# Designing a minibinder against ribosomal protein uL24

How can a helical protein grip a surface where nonpolar side chains and strand backbone lie among lysines, arginines and a few acids? Nonpolar groups favor burial, but polar groups stripped of water need new partners. That is the problem posed by this site on the large ribosomal subunit protein uL24 of Xanthomonas oryzae pv. oryzae.

Target sequence: MANRIKKGDQVVINTGKDKGKQGEVLRVDGDRVIVSNANLIKRHTKPNPQAGVAGGVVEREASIHISNVNIVNPATGKGERVGFKVLEDGRKLRVFRSSGEALDA

The starting binder, 87 residues long: SELEELAEFLYNFALIPEEYFESPEAKKRYEKLTREKAKRLQEKGISYEQINEGAFILDDIMEEKGVKNKKEIVKEFKRQFKEKFNQ

Predicted starting complex, target first:
Amino acid sequence: MANRIKKGDQVVINTGKDKGKQGEVLRVDGDRVIVSNANLIKRHTKPNPQAGVAGGVVEREASIHISNVNIVNPATGKGERVGFKVLEDGRKLRVFRSSGEALDA
Amino acid sequence: SELEELAEFLYNFALIPEEYFESPEAKKRYEKLTREKAKRLQEKGISYEQINEGAFILDDIMEEKGVKNKKEIVKEFKRQFKEKFNQ
Repeated sequence: MANRIKKGDQVVINTGKDKGKQGEVLRVDGDRVIVSNANLIKRHTKPNPQAGVAGGVVEREASIHISNVNIVNPATGKGERVGFKVLEDGRKLRVFRSSGEALDA
Repeated sequence: SELEELAEFLYNFALIPEEYFESPEAKKRYEKLTREKAKRLQEKGISYEQINEGAFILDDIMEEKGVKNKKEIVKEFKRQFKEKFNQ
């Protein structure tokens, strides 16, 4: 993974039912991310009277492929694509691809 | 080839996370090695602008195809790089 998206980044969802929703990245798993309060799925827990389990519905964030999120550029308030640059001194820098502006200055 | 060398350089550089380095000194040593590798590519005719444009090309390929199939990623990188720079 190019480490384009990190835990704690503010992102916007680019597709699906959550298109346009913004949230914080809770976890990065390879080429997929968990975004707070996004891509919620419902799980049904079957009742188990012998174990005292009443059953119910639990919501949790399912993973989203990194191609479907963009980092919010604080200067514009919009989701923008991020890439990396090799600096002349050998550093790796995350940049907004539209402006070349650094994320981690 | 120079394009394979560039693709390998960018692939390896892209995959190394910030958390990999145990100390600021280890990170600086890696950055020095990275600078030396980039300089070597420039001596072989790959401009600094081409290195960084190549980074965007490679990132797009890895986003689409994942990172595990290095051979396919390098093959596609060479194709797209040649197309962009009219090689």

All structures and binding changes here are a computational model's predictions, not observations. At the outset, the binder's first and fourth helices meet the target's strand around Phe84 and Val86, its third helix meets the loop around Asp89, and its acids pair with target arginines. In each round, a script makes changes to the current lead, the best design so far, and the result is compared with that lead.

## 1. F13W and A14L

What happens when two neighbors in the binder's first helix grow larger?

Prediction: Computed binding goes up, and both changes enter the current lead. Trp13 keeps phenylalanine's contacts with target Phe84, Val86 and Lys92 and adds Lys85. Leu14 still rests on target Phe84, while its backbone hydrogen bond shifts from target Lys92 to Ala2. Fuller coverage of the strand plausibly helps, though neither change can be credited alone.

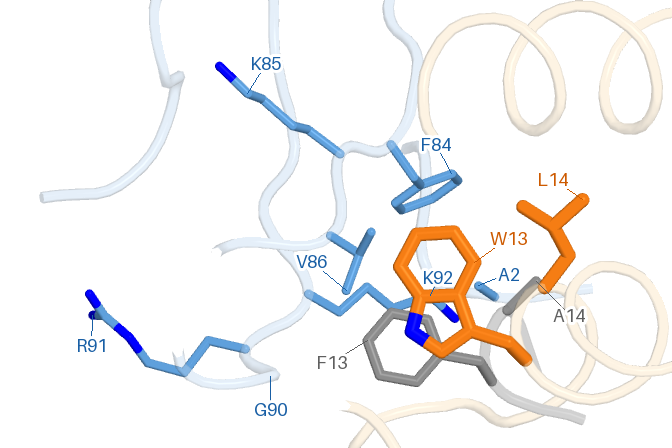
F13W and A14L near target Phe84, Val86 and Lys92, with old side chains gray, new ones orange and target residues blue. Each close-up shows one of several predicted models, with close polar atoms joined by dashes; the text follows the consensus of the predictions, so the two can differ.

## 2. N52E and D60M

Can the fourth helix gain an acid in one place and give one up in another?

Prediction: The design is predicted to bind far more weakly and is discarded. Asn52 had hydrogen-bonded to the backbone of target Val86, and Asp60 had formed salt bridges with target Arg81 and Arg97. The model cannot place the variant reliably, so its new contacts are unknown and either loss could be responsible.

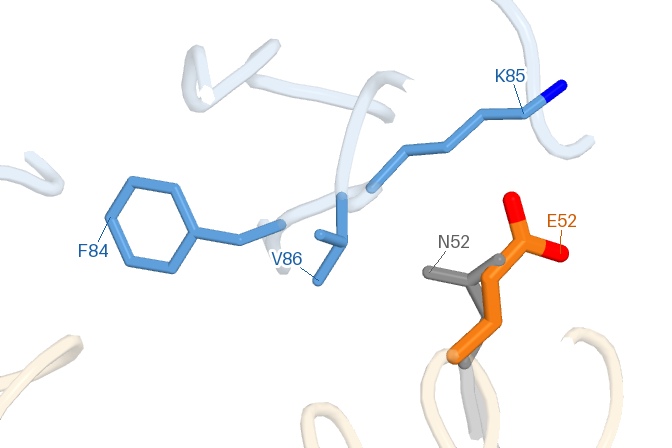
N52E beside target Phe84, Lys85 and Val86.

## 3. P17A and E31P

What if a proline leaves a binder loop and another appears in the third helix?

Prediction: This pair is expected to reduce affinity, so the current lead stands. Pro17 only grazed the target's N-terminus, and Ala17 makes no lasting contact. Pro31 meets target Gly90 and Arg91 as glutamate did, but binder Leu14 and Glu19 lose hydrogen bonds. Proline lacks the backbone NH a helix uses, so distortion is one possible cause.

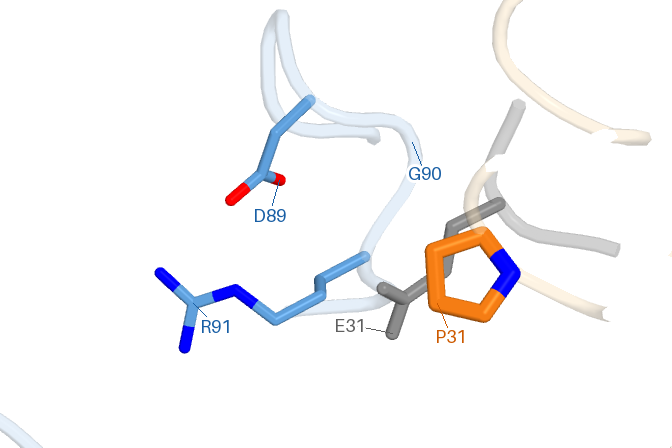
E31P beside target Asp89, Gly90 and Arg91.

## 4. P17G and E31L

How do glycine and leucine fare at the same positions?

Prediction: They are predicted to be tolerated, without displacing the current lead. Gly17 brushes target Asn3, and Leu31 keeps target Arg91 but loses Gly90. Apparently neither original side chain is essential, which makes the new proline a likelier culprit in round 3.

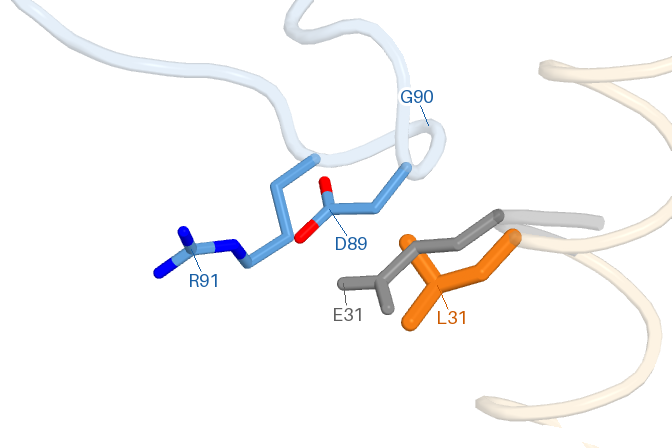
E31L near target Gly90 and Arg91.

## 5. F56I and D59E

What follows from a branched side chain and a longer acid in the fourth helix?

Prediction: Computed binding goes down, and both changes are dropped. Phe56 lay against target Gly83, Val95 and Arg97, whereas Ile56 holds none of them. Glu59 keeps aspartate's salt bridge to target Arg97, loses the one to Arg4, and reaches Met1 and Phe84. Those additions may not repay the lost packing.

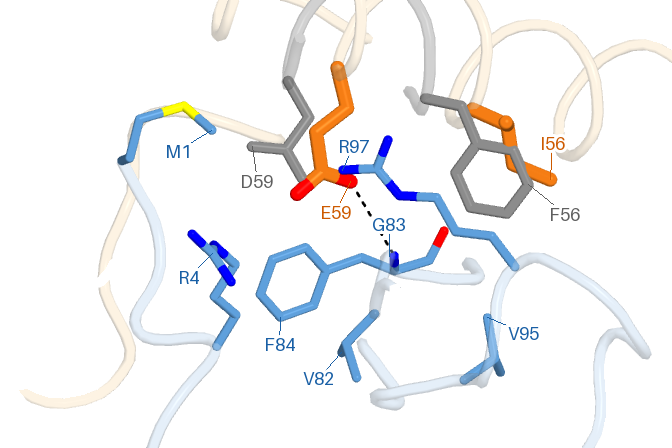
F56I and D59E among target Arg4, Phe84, Val95 and Arg97.

## 6. Y48L and F56L

Can leucine stand in for two aromatic residues of that helix?

Prediction: Computed binding holds about level, and the current lead stays. Tyr48 hydrogen-bonded to the backbone of target Val86 and Glu88, while Leu48 merely touches Glu88. Leu56 retains only target Arg97. The contacts do not explain why so much can go, but neither ring seems indispensable.

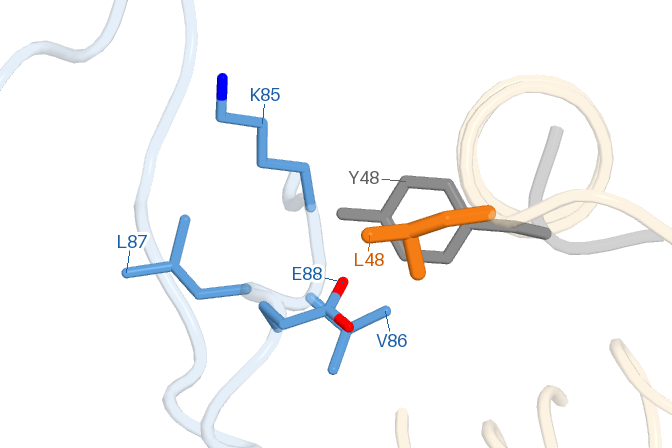
Y48L beside target Val86, Leu87 and Glu88.

## 7. E19S and E31W

What comes of replacing two binder glutamates, one with a small residue and one with a large one?

Prediction: The variant is neither superior nor inferior by the computed score, and is set aside. Ser19 gives up the hydrogen bond to target Asn3. Trp31 touches only target Gly90 and Arg91, as glutamate did, suggesting that its ring finds little more to cover.

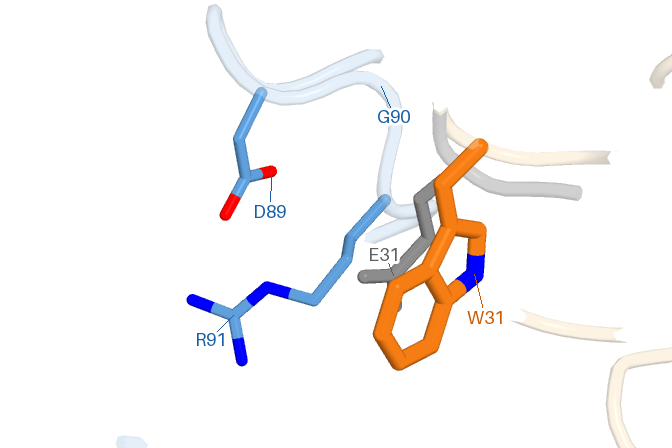
E31W next to target Gly90 and Arg91.

## 8. R35K and Y48P

How does the binder respond to lysine in its third helix and proline in its fourth?

Prediction: Affinity is expected to stay much the same, so neither is adopted. Lys35 keeps target Asp89 but lets go of Glu88, and Pro48 loses all of tyrosine's contacts. As in round 6, the hydrogen bonds from Tyr48 look dispensable.

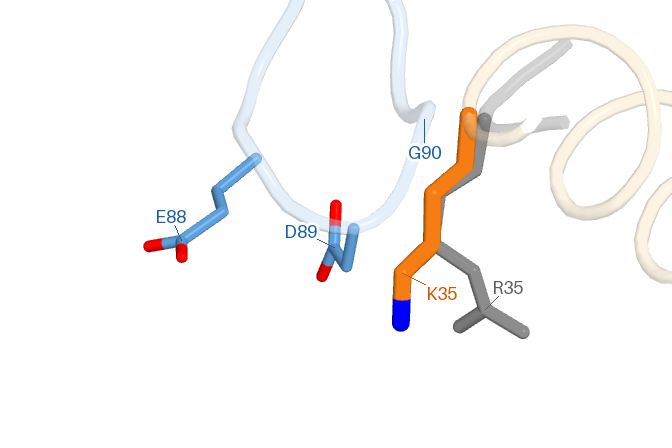
R35K near target Glu88 and Asp89.

## 9. E19D and R35F

What about a shorter acid at binder position 19 and a ring at 35?

Prediction: The pair is predicted to be tolerated, and the current lead is unchanged. Asp19 no longer reaches target Asn3, while Phe35 rests on target Asp89 without Glu88. Position 35 apparently needs no positive charge, despite its acidic neighbors.

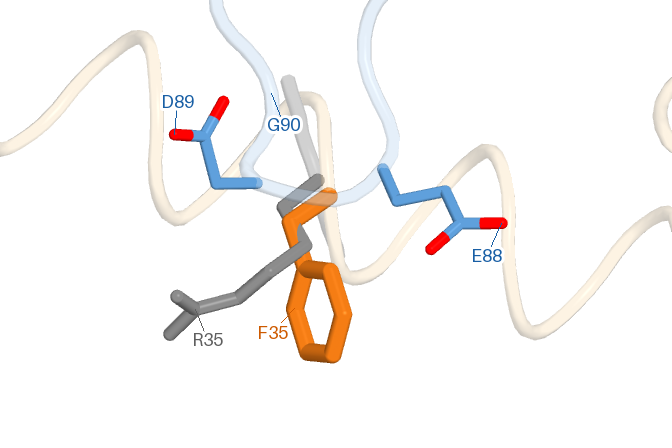
R35F near target Glu88 and Asp89.

## 10. E18Y

What happens when tyrosine replaces a salt-bridging glutamate in the second helix?

Prediction: The design is predicted to bind more tightly and becomes the current lead. Glu18 paired with target Lys6. Tyr18 keeps a backbone hydrogen bond to target Asn3, lies against Arg4, Phe84 and Arg94, and hydrogen-bonds to Asp104. Tyrosine plausibly suits this mixed patch because its ring can stack with aromatic and arginine groups while its hydroxyl serves an acid.

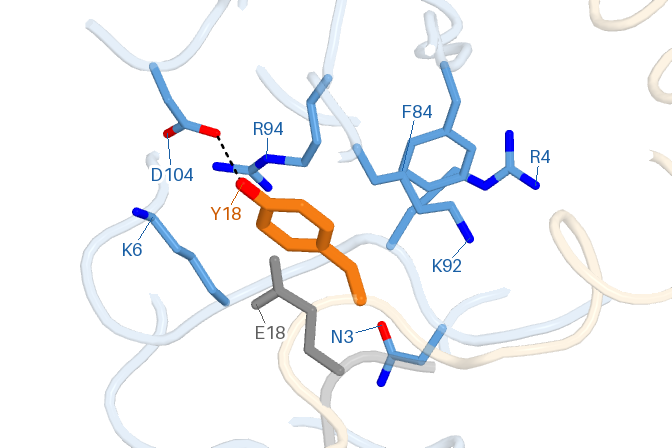
E18Y among target Arg4, Lys6, Phe84, Arg94 and Asp104, with the old binder laid onto the new pose.

## 11. V74A

Does trimming a side chain in the fifth helix matter?

Prediction: Computed binding scarcely moves, and valine stays. Neither residue has a lasting target contact, which fits the outcome, although binder Met62 now touches target Met1.

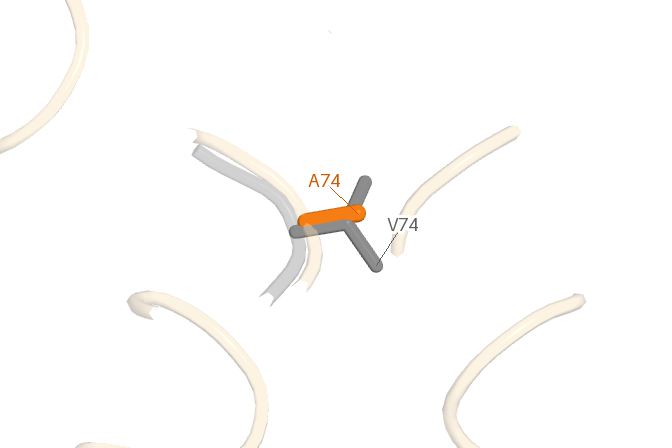
V74A, with no target residue close enough to be drawn.

## 12. R35K and N52E

How do these two earlier changes behave together?

Prediction: The combination is predicted to be severely damaging and is rejected. Lys35 still touches target Asp89, but loses Glu88 and arginine's hydrogen bond to the Asp89 backbone. Glu52 gains a salt bridge with target Lys85 and loses the hydrogen bond to Val86. Since R35K was tolerated in round 8, suspicion falls on N52E.

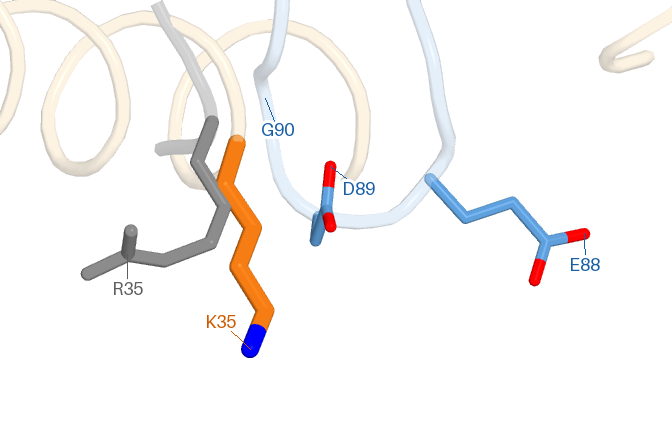
R35K beside target Glu88, Asp89 and Gly90.

## 13. E31K

What does reversing the charge at binder position 31 do?

Prediction: No clear change in affinity is expected, and the current lead remains. Lys31 adds target Asp89 to its contacts with Gly90 and Arg91. With an acid and a base both nearby, this loop may have little preference for either charge.

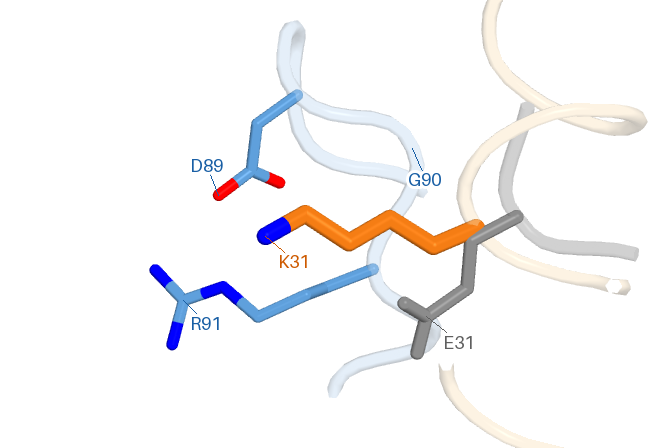
E31K beside target Asp89, Gly90 and Arg91.

## 14. N52E

What does this change do by itself?

Prediction: Computed binding goes down sharply, so Asn52 stays. Glu52 still touches target Lys85, but the hydrogen bond to the Val86 backbone is gone. Asparagine's amide can both donate and accept hydrogen bonds, whereas glutamate's longer, charged side chain only accepts. That mismatch could account for the large drops in rounds 2 and 12 as well.

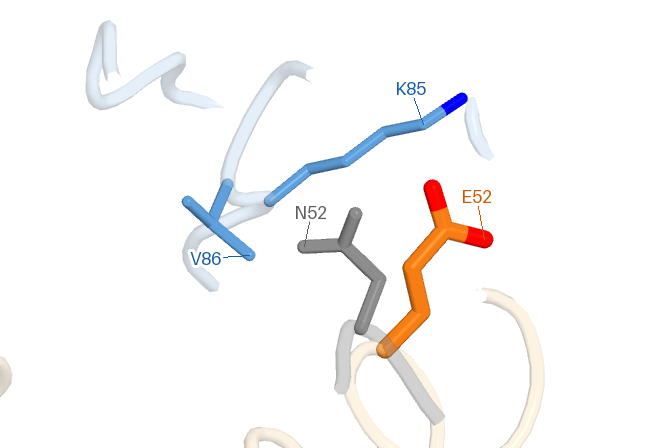
N52E next to target Lys85 and Val86.

## 15. A26G and E31K

What if the charge reversal comes with a glycine earlier in the third helix?

Prediction: The variant is superior by the computed score, and both changes join the current lead. Position 26 has no lasting target contact before or after, and Lys31 makes the contacts seen in round 13. Binder Phe21 meets target Lys92, as it did then, and now Arg91 too. Since E31K alone was neutral, glycine may let the helix settle differently, but it is never tested alone.

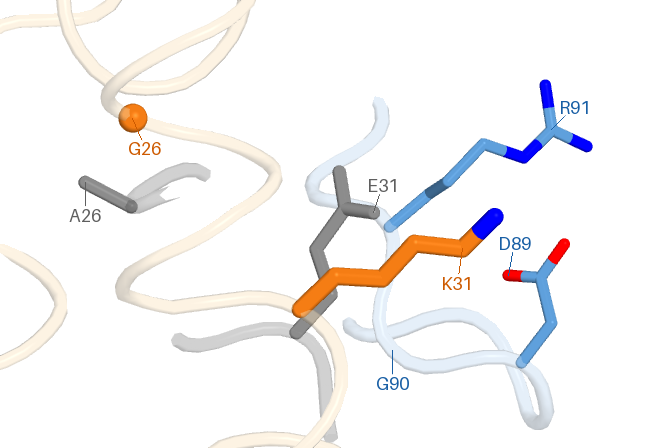
A26G and E31K, shown with target Asp89, Gly90 and Arg91.

## 16. V67L

How does a longer nonpolar side chain fare in the loop after the fourth helix?

Prediction: This change is expected to reduce affinity and is not kept. Val67 touched target Met1, but Leu67 does not. Binder Glu19 also loses target Lys6 and Lys7, and binder Phe21 loses Arg91, hinting at a wider shift in the fit.

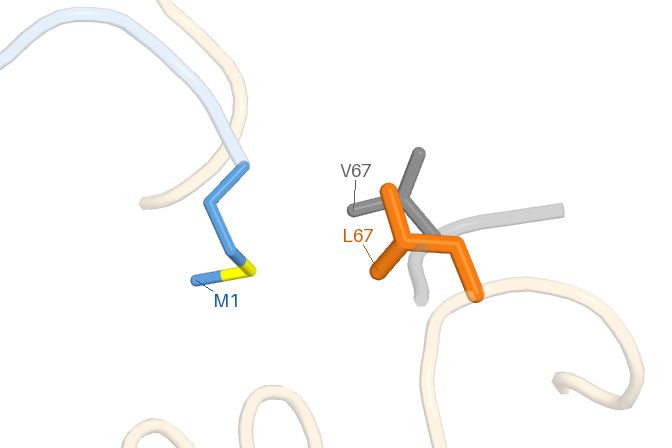
V67L near target Met1.

## 17. L15F and E19A

What follows from enlarging binder position 15 while shrinking 19?

Prediction: The design is predicted to bind much more weakly, leaving the current lead in place. Leu15 only skimmed target Ala2, and Phe15 has no lasting contact. Ala19 loses glutamate's packing against target Lys6 and Val28 and its hydrogen bond to the Lys7 backbone. Serine and aspartate were tolerated here before Glu19 made those contacts, so either its role has grown or Phe15 disturbs the binder.

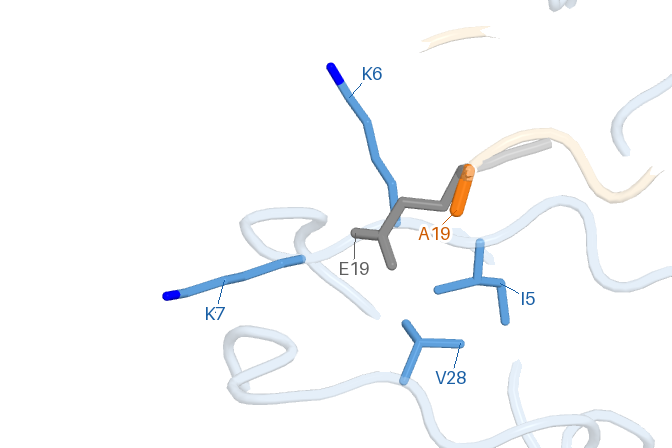
E19A near target Lys6, Lys7 and Val28.

## 18. R35E and F56Q

Can an acid replace the binder's arginine while an amide replaces its phenylalanine?

Prediction: The result is inferior by the computed score and is dropped. Glu35 stays against target Asp89, where like charges may repel. Gln56 keeps target Arg97 but loses Lys85 and Val95. Leucine also kept only Arg97 and was tolerated, so polarity or the new acid may matter more than the lost contacts.

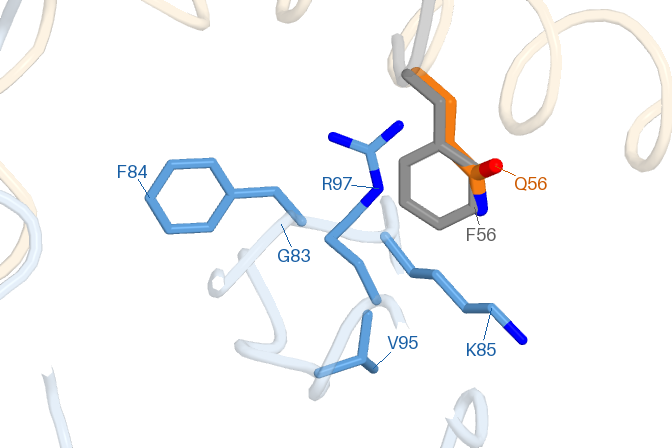
F56Q among target Lys85, Val95 and Arg97.

## 19. E63I

What happens when a fourth-helix glutamate at the edge of the interface becomes isoleucine?

Prediction: Computed binding goes down steeply, and glutamate is retained. Glu63 only lightly touched target Met1 and Arg81, while Ile63 packs against Met1. Farther off, binder Tyr18 and Glu19 lose target Lys6. Local contacts poorly explain so large a drop, though removing negative charge near a basic surface may contribute.

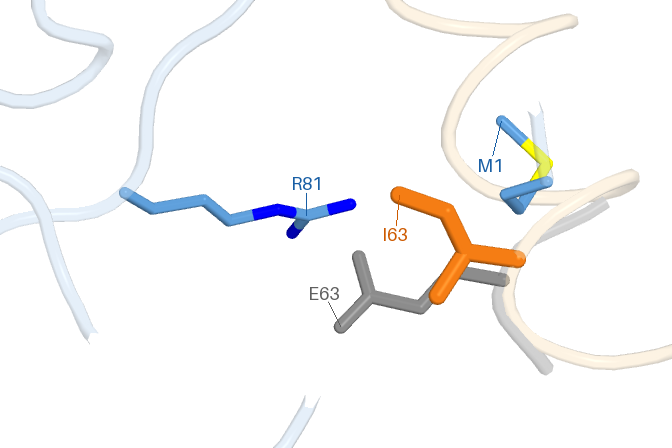
E63I beside target Met1 and Arg81.

## What this target wants from a binder

The best design comes from round 15 and carries F13W, A14L, E18Y, A26G and E31K. It is predicted to bind far more tightly than the start, with a confidently modelled interface.

Final sequence: SELEELAEFLYNWLLIPYEYFESPEGKKRYKKLTREKAKRLQEKGISYEQINEGAFILDDIMEEKGVKNKKEIVKEFKRQFKEKFNQ

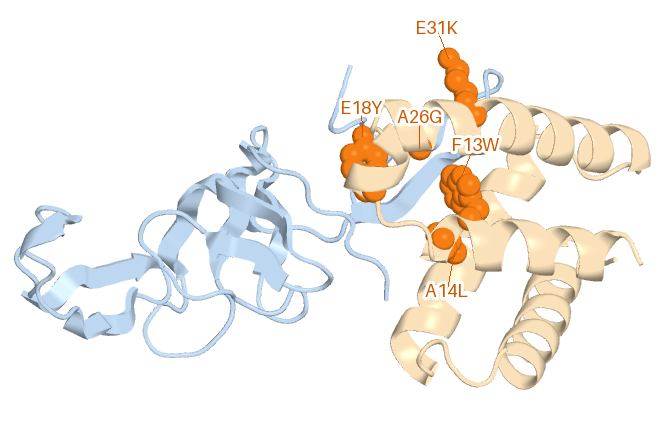
The final complex, with the target pale blue, the binder pale orange and side chains that differ from the start as orange spheres.

The predictions favor large nonpolar residues at binder positions 13 and 14, over the target's Phe84 strand, and tyrosine at 18, between target Phe84, Arg94 and Asp104. They favor asparagine at 52, bonded to the target's Val86 backbone, along with Glu63 and Val67. More tentatively, they support phenylalanine or leucine at 56 and retaining the acids at 19, 59 and 60, near the target's lysines and arginines.

Binder positions 31, 35 and 48 accept varied side chains, and Gly26 with Lys31 is favored as a pair. The clearest changes to avoid are N52E and E63I, followed by V67L. Proline at 31, glutamate at 35, isoleucine or glutamine at 56, and L15F with E19A also warrant caution, though each was tested only in a pair.